# Fitting an Antibody to a HicB-like Antitoxin

How does an antibody hold a surface where acidic and amide side chains lie beside valine, proline, cysteine and histidine? Polar groups give up water at a cost, while nonpolar groups gain by being buried, and a binder has to accommodate both. That is the problem posed by our target, a bacterial protein containing a HicB-like antitoxin domain.

The target sequence, which may be a single domain: MKDSARYIKIVEWNQEDQCFVGQCPGIIGPCCHGDNETEVYDELCRIVEEWLEIAKKENKKLPPPTIGKNIAKQLTKSA

The starting antibody Fv: VH: EVQLQQSGAELVKPGASVKLSCTASGFDIIDHSMHWVKQRPEQGLEWIGRIVPYYGDTKYDPKFQGKATITADTSSNTAYLQLSSLTSEDTAVYYCARLWEDNYWGQGTTLTVSS VL: DIVLTQSQKFMSTSVGDRVSVTCKASQNVDNYLAWYQQKPGQSPKALIYSATNRHSGVPDRFTGSGSGTDFTLTISNVQSEDLAEYFCQQSDQLPFTFGGGTKLEIK

In silico complex, binder last:
């Protein structure tokens, strides 16, 4: 399993900017945008992979994984 | 205090181009979409387009495609509206604005296109 | 494009009255609707955002209500300084669009 798969990636519509915005909590904040949701997700994946490659080359400790926390249920309960 | 200060009134001839400016204070425009709106007495308020300065992304109402060009200079905290091939239909007051929850308008710039 | 219809172009009222300005959207805009006040010779001033929330400094006699397609700006205890034109605007999707306006006159 790739290291990037351990981090939840978020692509959401930004109502103010009227575009999709991609970010990866724990790795990088808002870093890519566009009108096509799937293209933004693909770009976000590439950015996260590059970030992790740089961190490993520099022998930095990787951030804690964000997966496995039942985030989807938490969102539906708070609605 | 948030303010949007627009450039002064313009009197121009048909066929020319003009570039209107909108300088922000009290916030950095890199953090917010900047919008331009046209107002004429009989046609009301018309949204022209917006720029997201963080990305340099612009979007326009189709009827202003080719007429309007929106740019931003984050170092001077200024958004611009350029209008080309001016006609009498471009005679209006032009506003810059933030059009979200923190909603602010500039004072408007009157453009008169006359031969 | 989403069309916003303000069916009353002109309204006349008296100081102390209650008046309601309506705005109907051609499709669902959820709560992405704003209200503006524009006095003669001035730029629009934001009154209401997200259909119901007053902007800072707006008197509590201005109340926004509605969601989806039917929206109302209610002005209670109308004051002489409320002489203005009132516009709705949707921010659900581009292009953003404005209502045609309602001119409020005070007798």
């Amino acid at each position: 399993m790739k290291d990037s798969a351990r981090y939840i990636k978020i692509v959401e519509w930004n109502q103010e900017d009227q575009c999709f915005v991609g970010q990866c909590p724990g790795i990088i904040g808002p870093c890519c945008h566009g009108d096509n949701e799937t293209e933004v997700y693909d770009e976000l994946c590439r950015i996260v992979e590059e970030w992790l490659e740089i961190a490993k080359k520099e022998n930095k400790k990787l951030p804690p994984p964000t997966i496995g926390k039942n985030i989807a249920k938490q969102l539906t309960k708070s609605a | 205090e948030v303010q949007l200060q627009q450039s002064g009134a313009e009197l121009v001839k048909p066929g020319a181009s003009v570039k209107l400016s909108c300088t922000a204070s009290g916030f950095d425009i890199i953090d917010h979409s900047m919008h331009w709106v046209k107002q004429r007495p009989e046609q009301g308020l018309e949204w022209i387009g917006r720029i997201v300065p963080y990305y340099g992304d612009t979007k326009y109402d189709p009827k202003f495609q080719g007429k309007a060009t929106i740019t931003a200079d984050t170092s001077s905290n200024t958004a611009y509206l350029q209008l080309s091939s001016l006609t009498s239909e471009d005679t209006a007051v032009y506003y810059c604005a933030r059009l979200w929850e923190d909603n602010y308008w500039g004072q408007g710039t009157t453009l008169t296109v006359s031969s | 494009d989403i069309v916003l219809t303000q069916s009353q172009k002109f309204m006349s009222t008296s100081v102390g009255d209650r008046v309601s300005v309506t705005c109907k959207a051609s499709q669902n805009v959820d709560n992405y609707l704003a209200w503006y006040q524009q006095k003669p010779g001035q730029s629009p001033k934001a009154l209401i955002y997200s259909a119901t929330n007053r902007h800072s400094g707006v008197p509590d006699r201005f109340t926004g209500s509605g969601s989806g397609t039917d929206f109302t700006l209610t002005i209670s205890n109308v004051q002489s300084e409320d002489l203005a034109e009132y516009f709705c605007q949707q921010s659900d999707q581009l292009p953003f669009t404005f209502g045609g306006g309602t001119k409020l006159e005070i007798k």

Binder residues carry the label VH or VL, and all others belong to the target. Numbering is sequential along each chain. Every structure and binding effect here is inferred by computation rather than observed. A script chooses the substitutions, making each mutant from the running best.

## 1. VH V52Y + VH Y55H

We begin in CDR-H2 with VH V52Y + VH Y55H, enlarging a valine and trading a phenol for an imidazole. The starting design has no reliable pose, so we cannot say what the old residues touch.

By the model's reckoning, this mutant is a weaker binder than the start, which we keep. Its pose is also uncertain, leaving no contacts to explain the result.

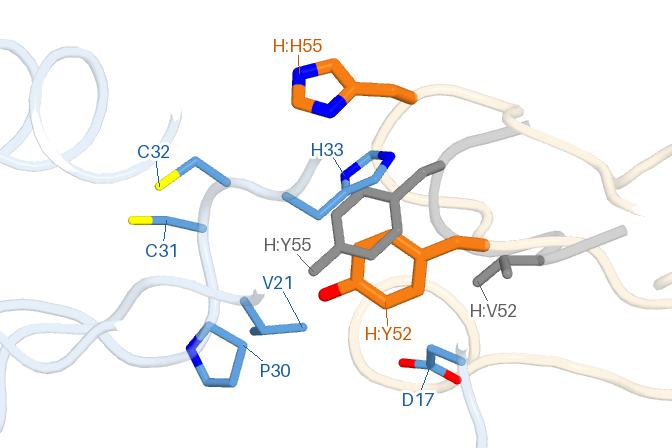
VH V52Y + VH Y55H near target D17, V21 and P30 to H33, with old side chains gray, new ones orange and target residues blue. These views use one predicted model apiece and draw its polar contacts as dashes; the text goes by what most predictions agree on, which may be fewer bonds.

## 2. VL F96Y

VL F96Y adds a hydroxyl to a CDR-L3 ring whose contacts are likewise unknown.

With it introduced, predicted affinity rises, and this mutant becomes the running best. We now have a credible pose, in which VL Y96 rests against target Q18. A more polar ring may suit the neighboring amide, although no hydrogen bond from the hydroxyl appears.

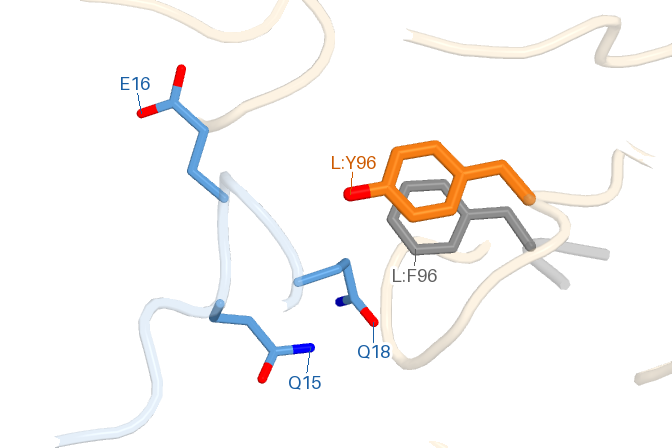
VL F96Y beside target Q15, E16 and Q18.

## 3. VL D92E

Staying in CDR-L3, VL D92E lengthens an acidic side chain by one carbon. The aspartate uses its backbone to hydrogen-bond with target Q15 and Q18.

If the binder acquires this substitution, the complex is expected to be about as stable as before, and we keep the aspartate. Glutamate makes the same backbone bonds, which probably explains why the extra length matters so little.

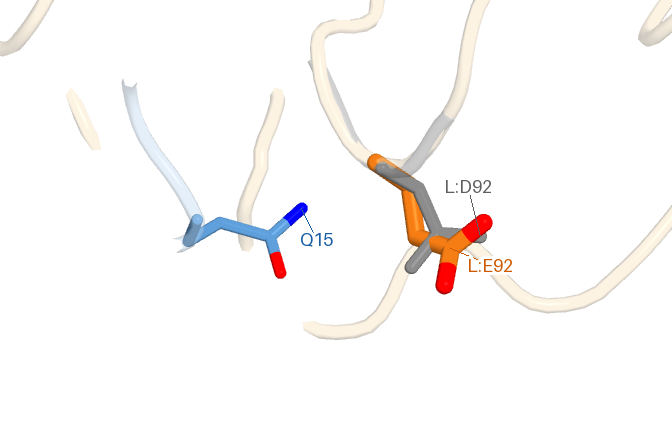
VL D92E beside target Q15.

## 4. VL S91Y

Next door, VL S91Y puts a large aromatic ring in place of a serine whose backbone also bonds to Q15 and Q18.

The substitution greatly weakens predicted binding, and the pose becomes unreliable. So a backbone contact does not mean that any side chain will do. The ring may disturb the loop shape that presents that backbone.

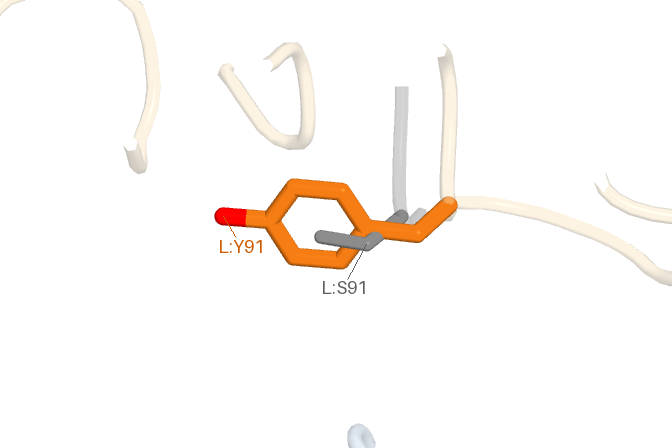
VL S91Y, with no target residue near enough to draw.

## 5. VH V52H

Back in CDR-H2, VH V52H replaces a valine lying against target D17 with a polar ring.

The model rates this mutant a far weaker binder than the running best and cannot place it with confidence. Histidine can hydrogen-bond to a carboxylate, but this spot may only have room for something compact.

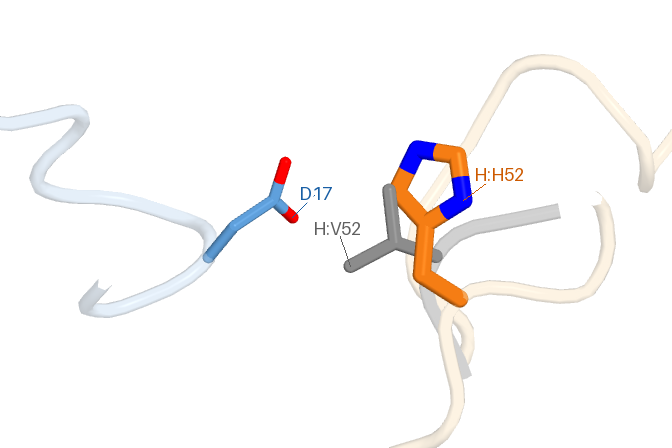
VH V52H next to target D17.

## 6. VH Y55R

VH Y55R exchanges a CDR-H2 tyrosine for a flexible, positively charged arginine. The tyrosine lies on the target's strand residues C32 and H33.

With arginine in place, computed affinity falls sharply. No dependable pose remains, but a plausible reading is that this patch prefers a flat ring to a charge that is costly to bury.

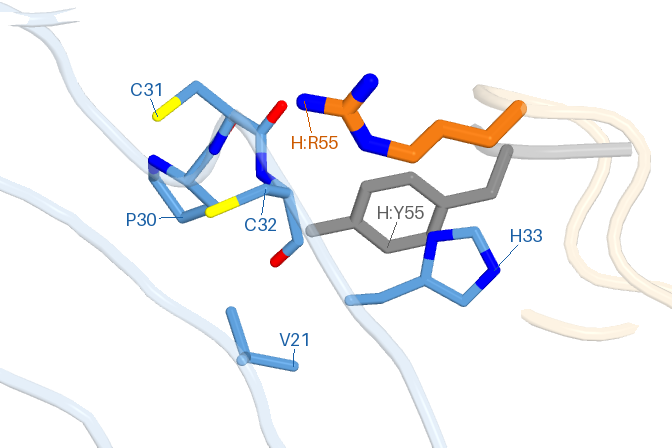
VH Y55R laid onto the earlier design's pose, with target V21 and P30 to H33.

## 7. VL Y96S

Now consider VL Y96S, which keeps a hydroxyl but removes the CDR-L3 ring that meets Q18.

Given this substitution, the modelled complex is much less stable, and its arrangement is uncertain. Both phenylalanine and serine fare worse than tyrosine here, suggesting that the position needs the ring and the hydroxyl together.

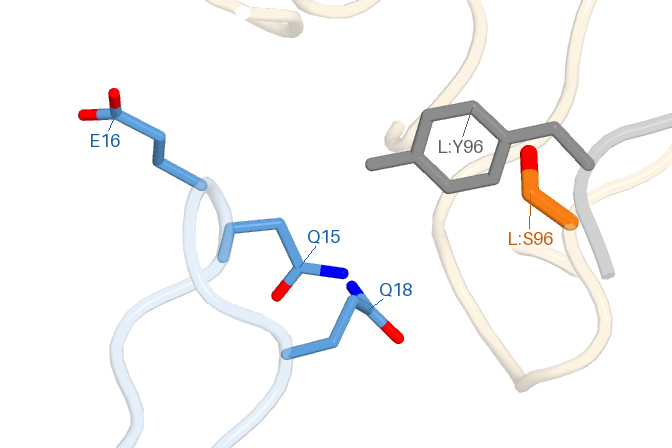
VL Y96S with target Q15, E16 and Q18.

## 8. VH S33T + VH Y54W

VH S33T + VH Y54W enlarges two residues. The CDR-H1 serine hydrogen-bonds to target D17 and, through its own backbone, to E16. The CDR-H2 tyrosine leans on P30 and bonds to that proline's backbone.

Together they weaken predicted binding and leave no trustworthy pose. Threonine's methyl may crowd the acidic loop, or tryptophan may fail to replace the tyrosine's hydrogen bond. We cannot separate the two.

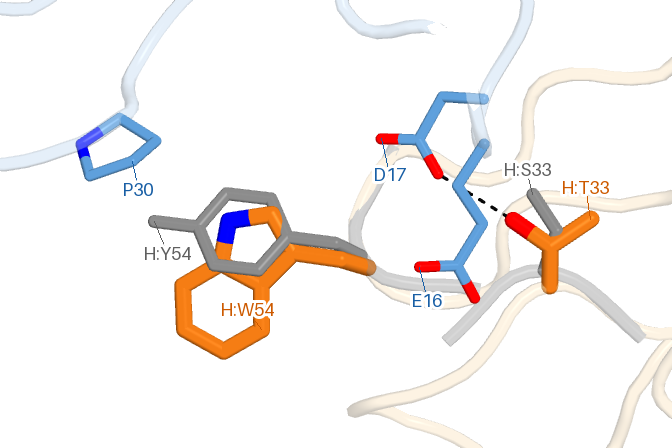
VH S33T + VH Y54W near target E16, D17 and P30.

## 9. VL Y32F + VL Q93G

VL Y32F + VL Q93G takes the hydroxyl from a CDR-L1 tyrosine resting on Q15, and the side chain from a CDR-L3 glutamine that only grazes Q15 and Q18.

By the model's estimate, this mutant binds far more weakly than the running best, with no settled pose. The missing hydroxyl could matter, or glycine could loosen CDR-L3, but neither is tested alone.

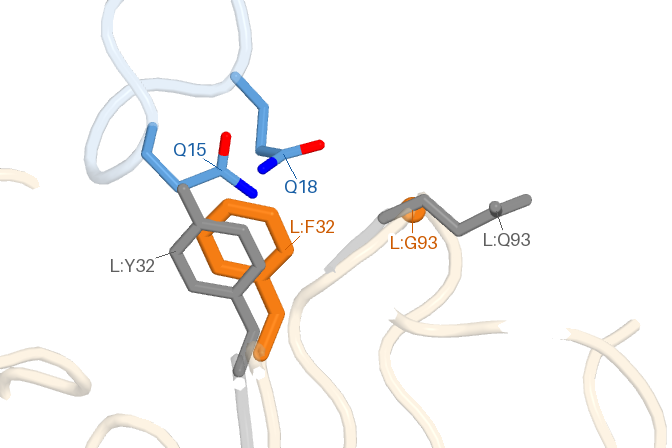
VL Y32F + VL Q93G beside target Q15 and Q18.

## 10. VH D57R

VH D57R reverses the charge of a CDR-H2 residue that sits against target H33.

With this substitution, predicted affinity falls, and we stay with the aspartate. The mutant cannot be positioned reliably. Perhaps a long cation is a poorer neighbor for histidine than a short hydrogen-bond acceptor is.

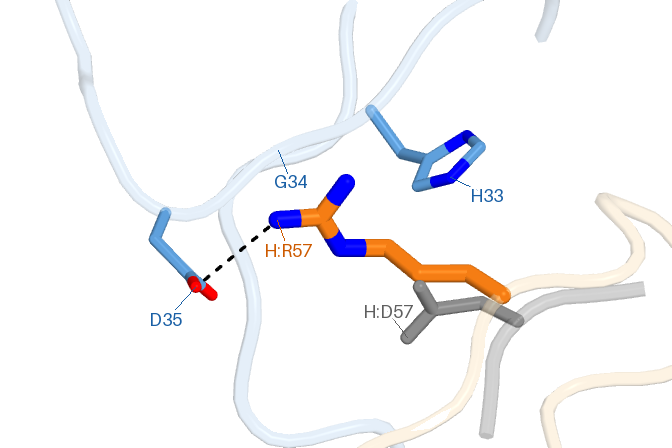
VH D57R near target H33, G34 and D35.

## 11. VH Y55F

VH Y55F removes the hydroxyl from the CDR-H2 ring that lies on C32 and H33.

Once the binder acquires it, the complex is predicted to be much more stable, and we carry it forward alongside VL F96Y. Phenylalanine covers V21, P30 and C31 as well as C32 and H33. Without a hydroxyl to keep solvated, the ring can probably settle further onto this largely nonpolar patch.

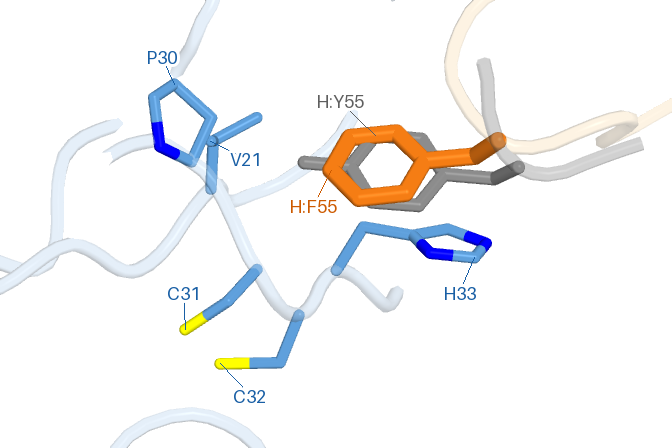
VH Y55F with target V21, P30, C31, C32 and H33.

## 12. VH D102E + VL H55Q

VH D102E + VL H55Q lengthens an acid in CDR-H3 and swaps a histidine for an amide in CDR-L2. Neither old residue touches the target consistently.

The pair improves computed binding, and both join the running best. The new residues make no lasting target contact either, so the interface does not explain the gain, and we cannot credit either substitution alone.

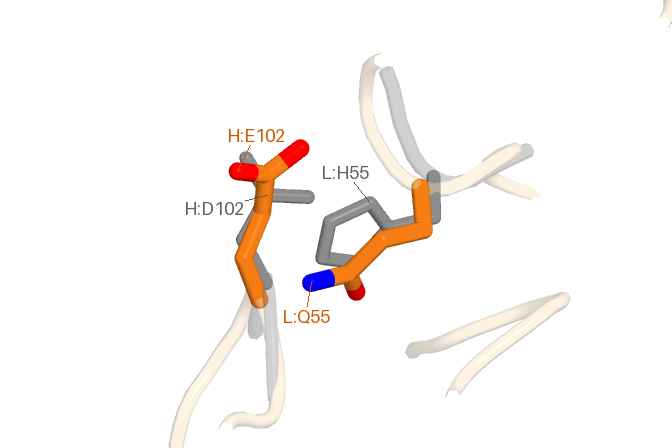
VH D102E + VL H55Q, with no target residue close enough to show.

## 13. VH F55S

VH F55S puts a small polar residue where phenylalanine spans V21 and P30 to H33.

The model judges this mutant a far weaker binder than the running best. Serine merely brushes H33, and VH Y54 loses its bond to the P30 backbone. VL S91 gains a backbone bond to Q18, but that apparently cannot make up for uncovering the patch.

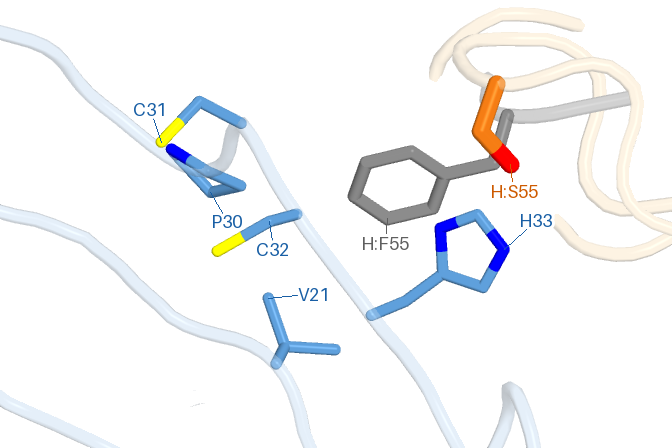
VH F55S with target V21 and P30 to H33.

## 14. VH V52R

VH V52R introduces a positive charge where the CDR-H2 valine touches the acidic D17.

With it introduced, modelled affinity drops steeply. Arginine keeps the contact and even forms a salt bridge with D17. However, VH D57 loses its hydrogen bond to H33, and VL Y96 comes away from Q18. As with histidine, the likely trouble is size: accommodating the longer side chain may shift the rest of the interface.

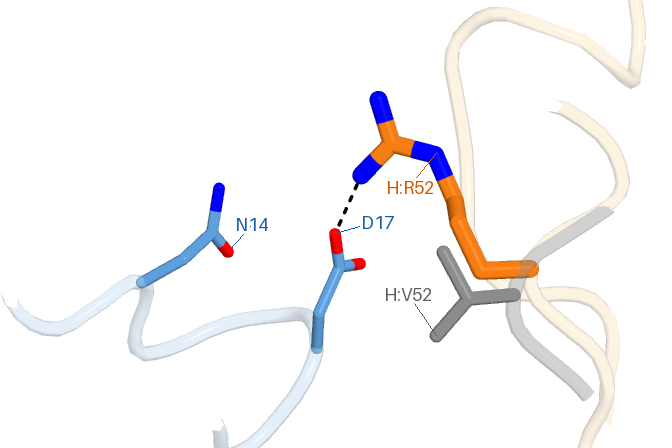
VH V52R near target N14 and D17.

## 15. VH S33N + VL S91N

VH S33N + VL S91N turns two serines into asparagines. VH S33 touches E16, bonds to it through the backbone, and hydrogen-bonds to D17. The backbone of VL S91 bonds to Q15.

With both in the binder, the complex is expected to be far less stable. VH N33 still touches E16 and bonds to D17 but loses the backbone bond, while VL N91 has no persistent contact. VH H32 lets go of E16 and VL Y96 of Q18, although VL D92 gains a bond to Q15. Either asparagine, or both, may be too bulky for a close fit to this loop.

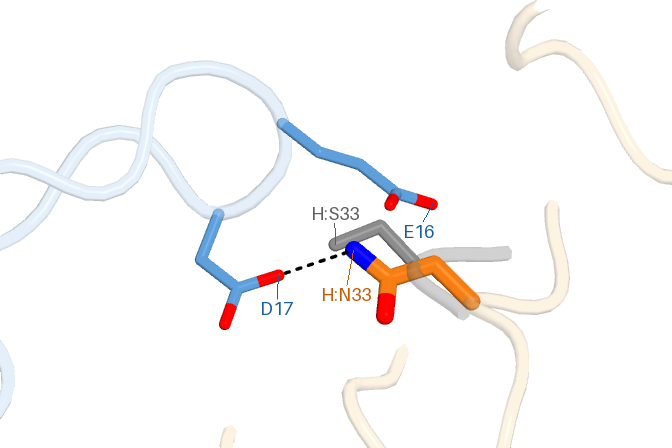
VH S33N beside target E16 and D17.

## 16. VH F55W

VH F55W places a larger ring system where phenylalanine covers V21 and P30 to H33.

The substitution has essentially no effect on predicted binding, so phenylalanine stays. Tryptophan covers P30 to H33 but misses V21. The hydrogen bonds from VH D57 to H33 and from VH K59 to the Q18 backbone disappear, as does the contact of VL Y96 with Q18. The broader aromatic face may offset those losses.

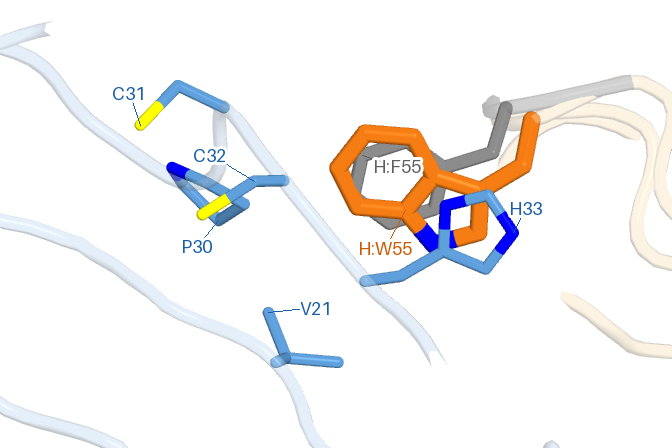
VH F55W with target V21 and P30 to H33.

## 17. VH D57L

VH D57L substitutes a nonpolar side chain of similar shape for the aspartate that touches and hydrogen-bonds to H33.

By the model's reckoning, this mutant binds more weakly than the running best. Leucine still touches H33 but cannot make the hydrogen bond. VH K59 also loses its bond to the Q18 backbone and its salt bridge with D35, while VH S33 gains a bond to the E16 backbone. The aspartate may both engage the histidine and help position the nearby lysine.

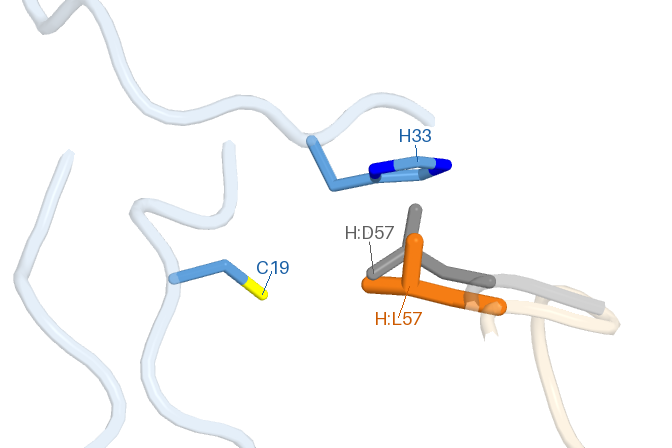
VH D57L near target C19 and H33.

## What this target asks of a binder

The best design overall is mutant 12, carrying VH Y55F + VH D102E + VL H55Q + VL F96Y. It has a confidently modelled interface and is predicted to bind far better than the start.

Its sequence: VH: EVQLQQSGAELVKPGASVKLSCTASGFDIIDHSMHWVKQRPEQGLEWIGRIVPYFGDTKYDPKFQGKATITADTSSNTAYLQLSSLTSEDTAVYYCARLWEENYWGQGTTLTVSS VL: DIVLTQSQKFMSTSVGDRVSVTCKASQNVDNYLAWYQQKPGQSPKALIYSATNRQSGVPDRFTGSGSGTDFTLTISNVQSEDLAEYFCQQSDQLPYTFGGGTKLEIK

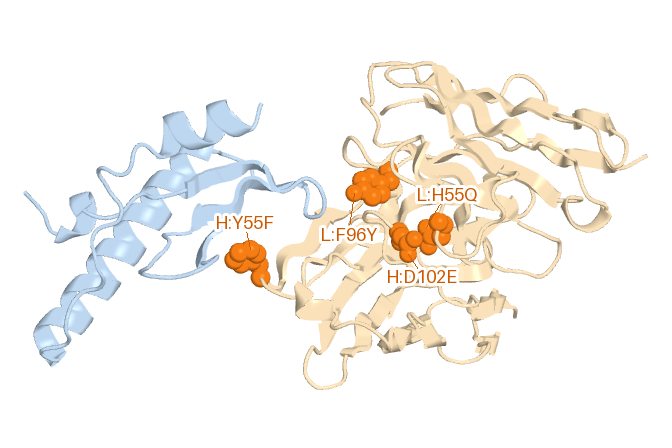
The whole final complex, with the target pale blue, the binder pale orange and side chains that differ from the start as orange spheres.

Along the target's polar stretch from Q15 to Q18, the predictions favor close hydrogen bonding flanked by rings. VH H32 and VH S33 engage E16, while VH S33, VH R50 and VH V52 meet D17. VH W100 and VL Y32 lie against Q15, the backbones of VL S91 and VL D92 bond to the glutamines, and VL L94 and VL Y96 rest on Q18. Tyrosine is the best residue tried at VL 96.

Over V21 and P30 to H33, they favor a hydrophobic aromatic at VH 55, either phenylalanine or tryptophan. Around it, VH Y54 bonds to the P30 backbone, VH D57 to H33, and VH K59 pairs with D35.

They argue against a charged or small polar residue at VH 55, against arginine or leucine at VH 57, and against extra bulk at VH 52 or VL 91, even when it brings a salt bridge at VH 52. Keeping VH 33 small also looks prudent, though that evidence comes only from paired substitutions. The favored binder lays a nonpolar ring on the nonpolar patch and keeps compact residues where it comes closest to the polar loop.